User: The target is a DUF4258 domain-containing protein from Ureaplasma diversum, and the binder is a nanobody.

Target sequence: MSYYGIIKYKLTDHAISRLKQREPKFKDMSNIMISAHINQRLNNIRPAYTDTNGYLVYIDPYNHGYSFLINQDNIVITYTKRSINKGDFYAKRRW

Starting nanobody: QVQLQESGGGLVQAGGSLRLSCAASGNIFRIIEMGWYRQAPGKEREFVASIISSGGTDYADSVKGRFTISRDNAKNTVYLQMNSLKPEDTAVYYCAVLATLRNNPNKPYLYWGQGTQVTVSS

The two are predicted to dock like this:
């Protein structure tokens, strides 16, 4: 079986823990399988914006209320719920 | 090396409130995420709440609407306001801080506090 999408993003143990907390299906997967799944989500999207600390924020295409925080070395630092300001949301229309 | 100073635990009656604090100090380059976990006797440690530096928060379903996480960036301090406390909230609460150090600013580690006991009596 060939599913060799590029493994570009490395997940920290913390990011995997946060993913398991929000998506129970990951609790039964190996870290390798989780990494492959998450890389498939990330390889075809662009970061939505850069946060004030310089980390790239990628909106999870499978769970739009959540985002990956990724550094410039392609390390997935954490997975977290986005803070949405309703005024900013309507003004930007691009989050 | 990161030092976490937790405070605010104690004994409270059901329906009451407590506010936990955790101040982070040391050779910190960047704090990425701060949060709270808890462990009751005979149970696994569970996630309670987290806040990232850009302001996003997340909560375990069991505490949503009752607990509020916040931070003071100038003090590198995270708070957990716990309202409408129930006996099932009784646990040791641990502060957790995801941070990088000045001597390795690109490699984050998760640092843990020593824990503070919260006991909710009926």
């Amino acid at each position: 079986m060939s599913y060799y999408g590029i493994i570009k993003y490395k997940l920290t143990d913390h990011a995997i823990s946060r993913l398991k907390q929000r998506e129970p299906k990951f609790k039964d997967m190996s870290n390798i399988m989780i990494s492959a799944h998450i890389n498939q989500r990330l390889n075809n999207i662009r970061p939505a914006y850069t946060d004030t600390n310089g980390y790239l924020v990628y909106i999870d295409p499978y769970n739009h209320g959540y985002s990956f925080l990724i550094n410039q070395d392609n390390i997935v630092i954490t997975y977290t719920k986005r803070s949405i300001n309703k005024g900013d949301f309507y003004a930007k229309r691009r989050w | 090396q990161v030092q976490l100073q937790e405070s605010g635990g104690g004994l409270v009656q059901a329906g009451g409130s407590l506010r936990l604090s955790c101040a982070a100090s040391g050779n910190i380059f960047r704090i990425i995420e701060m949060g709270w976990y808890r462990q009751a006797p005979g149970k696994e440690r569970e996630f309670v709440a987290s806040i990232i530096s850009s302001g996003g928060t997340d909560y375990a379903d069991s505490v949503k609407g009752r607990f509020t996480i916040s931070r003071d960036n100038a003090k590198n301090t995270v708070y957990l306001q716990m309202n409408s406390l129930k006996p099932e909230d009784t646990a040791v609460y641990y502060c957790a801080v995801l941070a990088t150090l000045r001597n390795n600013p690109n490699k984050p580690y998760l640092y843990w506090g020593q824990g503070t006991q919260v006991t909710v009596s009926s």

What is the site like?

Reply: Its helices present His14, Arg18 and Gln21, while its strands contribute Tyr55, Tyr66, Ile77, Thr78, Thr80 and Lys81, mixing basic, polar and hydrophobic side chains. Numbering runs sequentially along each chain, without an antibody scheme. All structures and outcomes here are computed predictions, untested by experiment.

User: With the starting nanobody as the reference, what does Glu33→Thr in CDR1 do?

Reply: It is predicted to be strongly deleterious. Glu33 forms a salt bridge with the target's Arg18 and hydrogen bonds with its His14 and Thr78. Threonine is short and uncharged, so it probably cannot maintain that network, and the variant has no reliable placement.

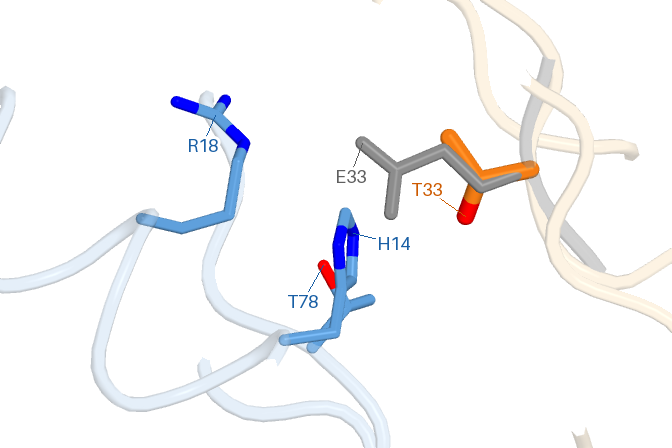
Glu33→Thr overlaid on the reference pose, with the old side chain gray, the new one orange, and target His14, Arg18 and Thr78 blue. In every panel, a dashed line is a polar contact in that particular model; the text counts only contacts that most of the models share.

User: And Ile52→Arg in CDR2?

Reply: A large predicted loss. Ile52 rests against the target's Thr80, whereas the variant finds no convincing pose. A long, positive side chain may be unwelcome near target Arg18 and Lys81.

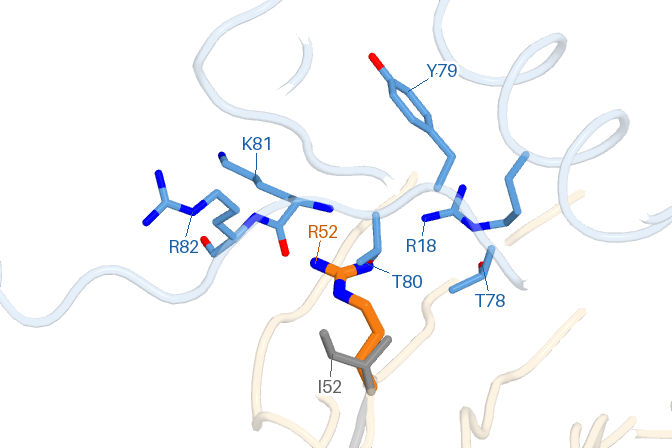
Ile52→Arg overlaid on the reference pose, near target Arg18, Thr80 and Lys81.

User: What about Glu33→Asp?

Reply: This is predicted to destabilize the complex greatly, leaving its geometry uncertain. Aspartate keeps the charge but is one methylene shorter, which suggests that reaching target His14, Arg18 and Thr78 matters as well as being acidic.

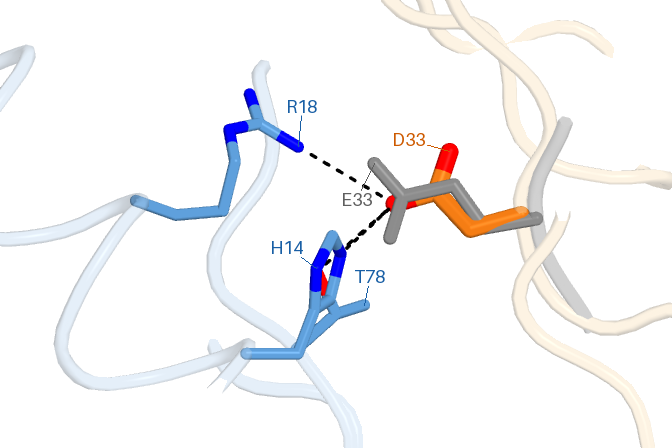
Glu33→Asp beside target His14, Arg18 and Thr78.

User: How does Ile32→Leu in CDR1 fare?

Reply: It is predicted to be deleterious. Ile32 lies against target Tyr55 and Ile77, and the variant cannot be placed with confidence. Leucine is similarly hydrophobic but branches farther from the backbone, so shape may be the issue.

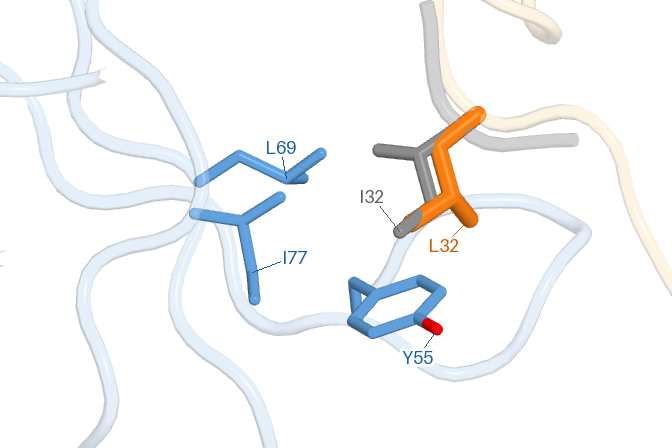
Ile32→Leu with target Tyr55, Leu69 and Ile77.

User: What happens with Asp58→Asn in CDR2?

Reply: The predicted loss is large. Asp58 makes a salt bridge to target Arg18, hydrogen-bonds to Tyr66 and touches Lys81. Asparagine is about the same size, yet gives no dependable pose, pointing to a role for negative charge in this basic patch.

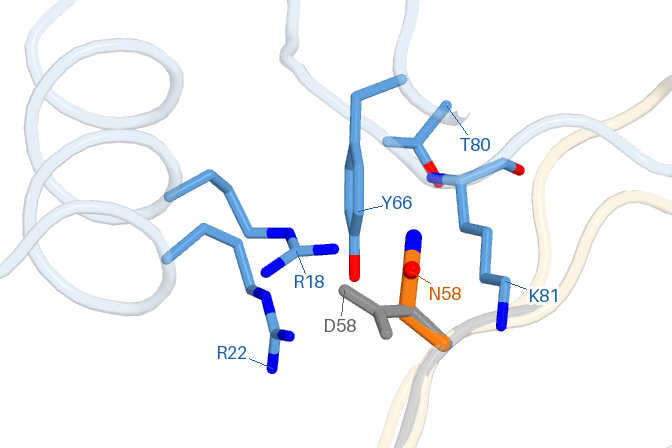
Asp58→Asn overlaid on the reference pose, near target Arg18, Tyr66 and Lys81.

User: And Asp58→Glu?

Reply: It is predicted to destabilize the complex, though less severely than asparagine. The retained charge may soften the loss, while the extra length could misalign the acid with target Arg18 and Tyr66. The pose is too uncertain to say more.

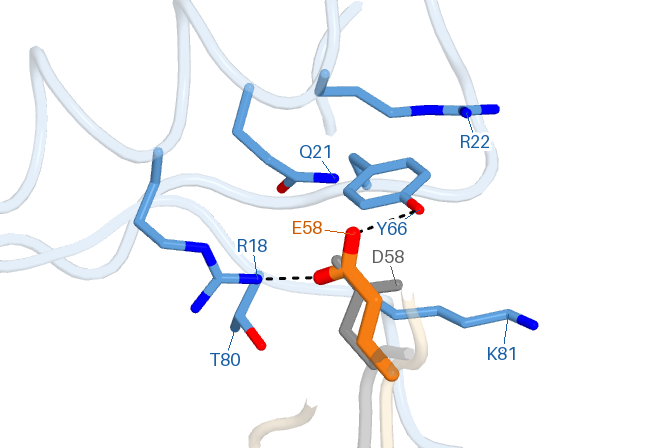
Asp58→Glu among target Arg18, Arg22, Tyr66 and Lys81.

User: What does Asp58→Tyr give?

Reply: It is predicted to be roughly neutral, and the reference stays. However, the nanobody adopts a different pose, with Tyr58 against target Ser30 instead of Arg18, Tyr66 and Lys81. The result therefore does not show that tyrosine can replace aspartate in the original interface.

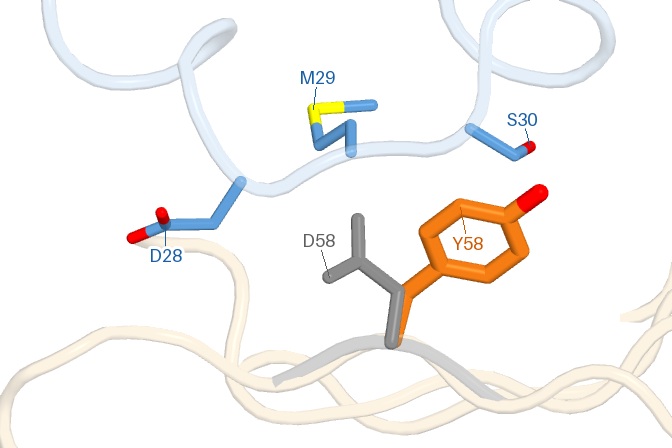
Asp58→Tyr with the earlier binder overlaid on the new pose, near target Asp28, Met29 and Ser30.

User: How about Asp58→Met?

Reply: Methionine is predicted to be highly deleterious, and no clear arrangement emerges. Though flexible, it has no charge to offer target Arg18 and is a poor hydrogen-bond partner for Tyr66, which plausibly explains the loss.

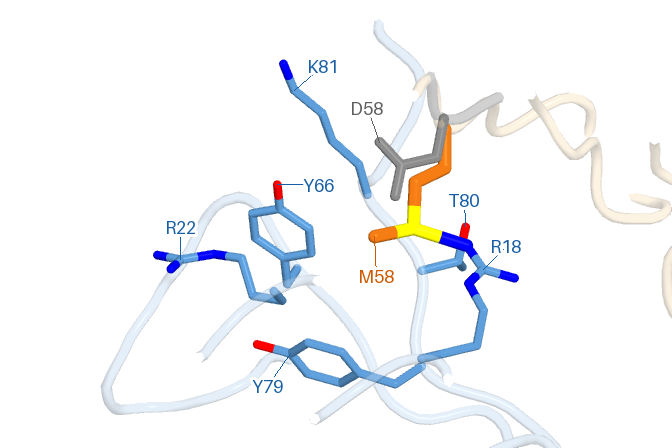
Asp58→Met with target Arg18, Tyr66 and Lys81.

User: Back in CDR1, what about Glu33→Ser?

Reply: That brings a large predicted loss, with no trustworthy pose. Serine can form hydrogen bonds, but its hydroxyl probably falls short of target His14 and Thr78, and it cannot form the salt bridge to Arg18.

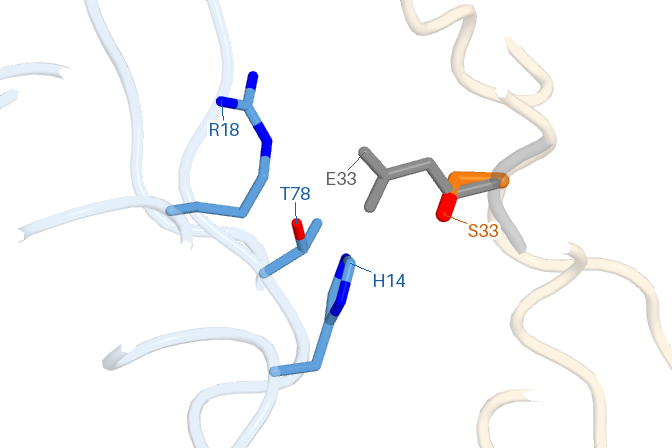
Glu33→Ser overlaid on the reference pose, beside target His14, Arg18 and Thr78.

User: What is the effect of Leu110→Ile in CDR3?

Reply: The edit is predicted to be deleterious. Leu110 only grazes target His14, yet the isoleucine variant lacks a reliable placement. So faint a contact does not explain the result.

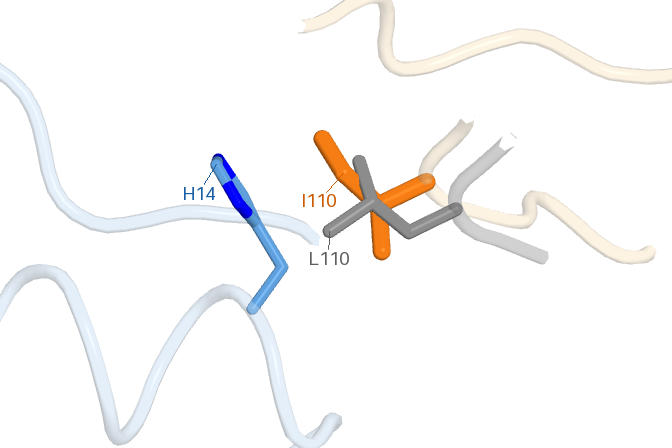
Leu110→Ile near target His14.

User: And Asp58→Gly?

Reply: It is predicted to destabilize the complex severely, and the pose becomes uncertain. Glycine removes the side chain that meets target Arg18, Tyr66 and Lys81, and may also loosen the CDR2 backbone.

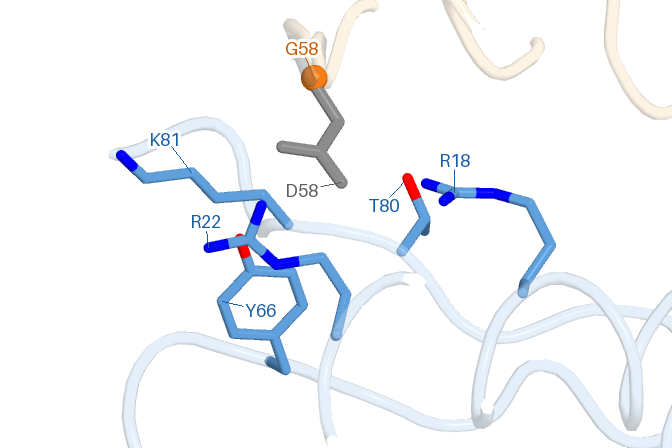
Asp58→Gly overlaid on the reference pose, near target Arg18, Tyr66 and Lys81.

User: How does Ser50→Leu in CDR2 compare with the reference?

Reply: It is a predicted loss. Ser50 hydrogen-bonds to target Arg18, the same arginine that the binder's Glu33 and Asp58 engage. Leucine lacks the hydroxyl and may crowd this polar cluster, although the variant has no well-defined pose to confirm that.

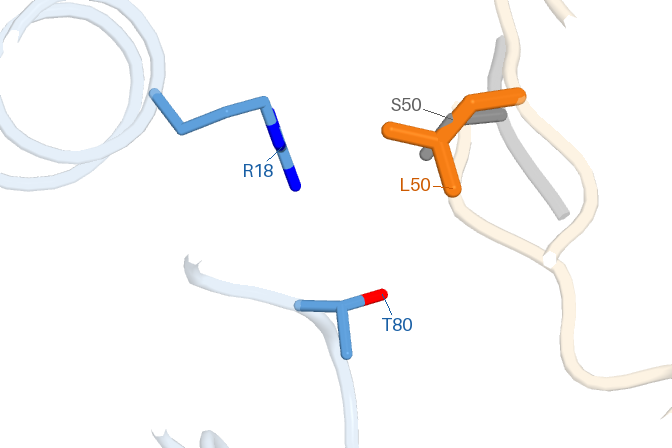
Ser50→Leu beside target Arg18 and Thr80.

User: What about Glu33→His?

Reply: Histidine is predicted to be strongly deleterious, with the placement unresolved. Its mostly neutral ring seems a poor substitute for a carboxylate among target His14, Arg18 and Thr78. Together with threonine, aspartate and serine, it suggests that this position needs both charge and reach.

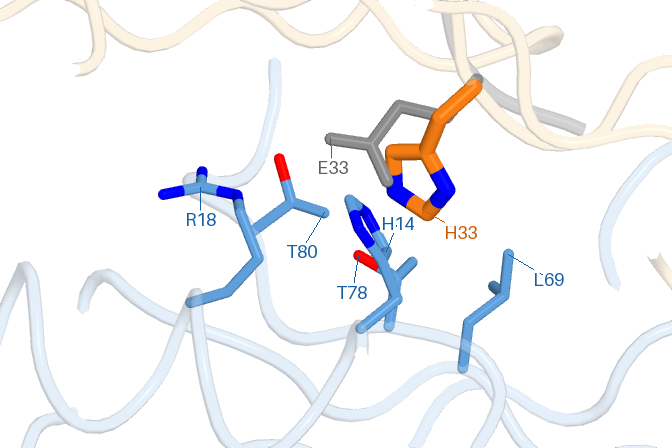
Glu33→His overlaid on the reference pose, near target His14, Arg18 and Thr78.

User: What does Thr100→Asp in CDR3 do?

Reply: It gives a large predicted gain, and this variant becomes the reference. Thr100 has no consistent contact with the target, whereas Asp100 hydrogen-bonds to target Tyr55. A carboxylate is a good acceptor for a tyrosine hydroxyl.

Elsewhere, binder Arg30 gains a hydrogen bond to the same tyrosine, and binder Asn106 gains a backbone hydrogen bond with target Asn71. Target Ile77 now meets the binder's Leu98 and loses its Ile32. The benefit may therefore reflect a wider adjustment of the loops as well as the direct bond.

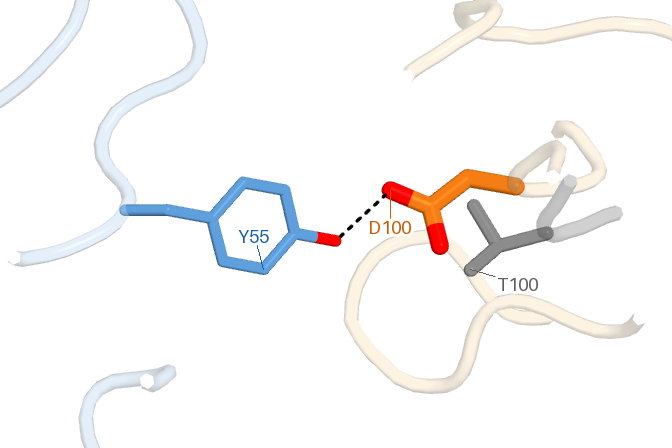
Thr100→Asp with target Tyr55.

User: With Asp100 carried forward, what about Pro108→Tyr in CDR3?

Reply: It is predicted to stabilize the complex, so the reference now carries both edits. Proline touches only target Ile77. Tyrosine keeps that contact, extends to the target's Thr12 and Ile75, and hydrogen-bonds to its Asn71. A broad ring with a polar tip seems well matched to this hydrophobic patch and its polar rim.

Binder Ile32 also regains target Ile77, and binder Glu33 settles against target His14. In exchange, binder Arg30 loses its packing against target Asn53 and Tyr55, along with a hydrogen bond to the Asn53 backbone.

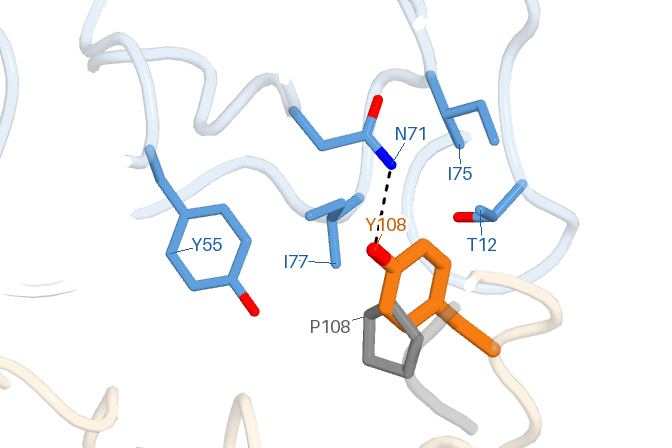
Pro108→Tyr among target Thr12, Tyr55, Asn71, Ile75 and Ile77.

User: On that reference, what does Thr57→Ile in CDR2 change?

Reply: It is predicted to be neutral and is not kept. Either side chain merely brushes target Lys81, so the added hydrophobic surface probably has little to engage.

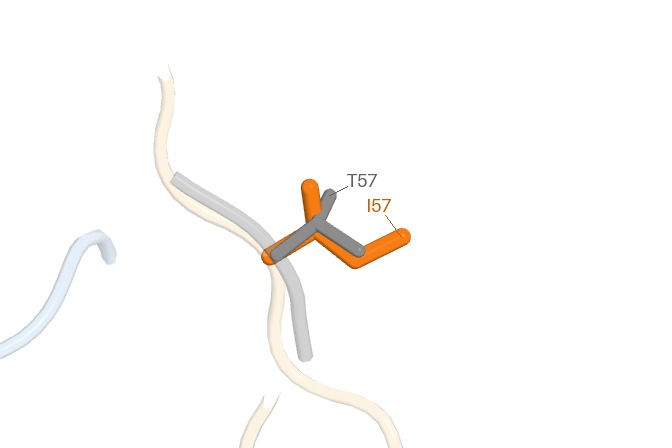
Thr57→Ile, with no target residue close enough to be drawn.

User: And Leu98→Ile in CDR3?

Reply: This is predicted to be deleterious. Ile98 still contacts target His14, as leucine does, but binder Leu110 loses its contact with that histidine. Moving the branch point may disturb how neighbouring side chains fit together.

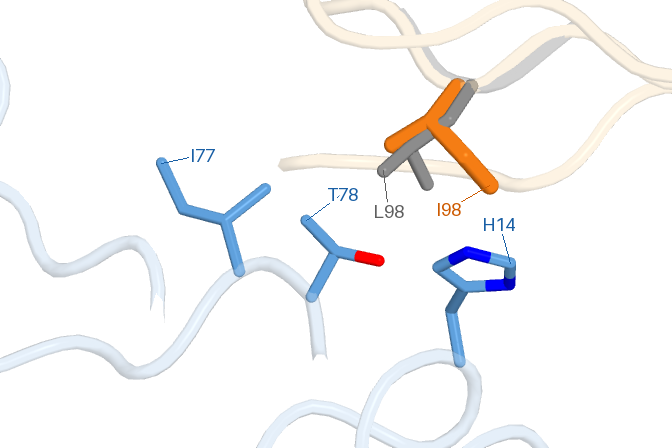
Leu98→Ile near target His14, Ile77 and Thr78.

User: Which design comes out best overall?

Reply: The one with Thr100→Asp and Pro108→Tyr. It represents a large predicted gain over the start, and its interface is modelled with moderate confidence.

Final sequence: QVQLQESGGGLVQAGGSLRLSCAASGNIFRIIEMGWYRQAPGKEREFVASIISSGGTDYADSVKGRFTISRDNAKNTVYLQMNSLKPEDTAVYYCAVLADLRNNPNKYYLYWGQGTQVTVSS

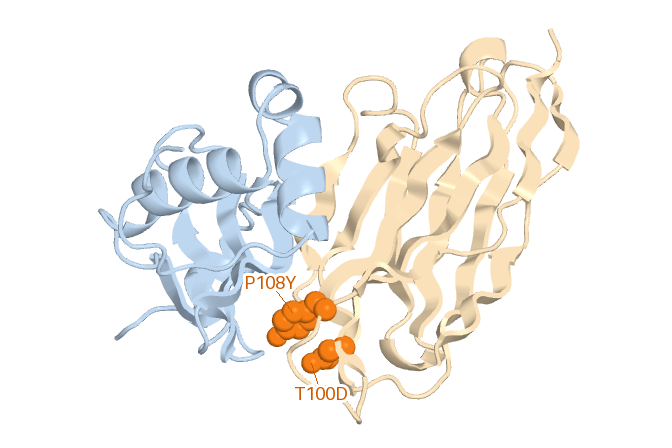
The whole final complex, with the target pale blue, the binder pale orange, and the side chains from Thr100→Asp and Pro108→Tyr as orange spheres.

User: What does this target want from a binder?

Reply: The predictions favor a closely fitted polar cluster around target Arg18: glutamate at binder position 33, which also reaches target His14 and Thr78, a small hydroxyl at 50, and aspartate at 58. Binder Phe47 lies against target Arg18 and Gln21. In the final model, the binder's Asp61 and Tyr59 backbone also engage target Arg22, though no variant probes those positions or Phe47.

Along the target's strands, they favor isoleucines at binder positions 32 and 52, and tyrosine at 108 to cover target Ile75 and Ile77 while bonding to Asn71. Aspartate is favored at binder position 100, although its bond to target Tyr55 is not among the final model's contacts, so its contribution may be partly indirect. Binder leucines 98 and 110 suit the surface of target His14.

The predictions argue against shortening or neutralizing the binder's Glu33, lengthening or neutralizing Asp58 if this pose is to be kept, adding hydrophobic bulk at 50, or placing arginine at 52. Even exchanging leucine and isoleucine is a predicted loss at 32, 98 and 110, so side-chain shape deserves as much care as charge and polarity.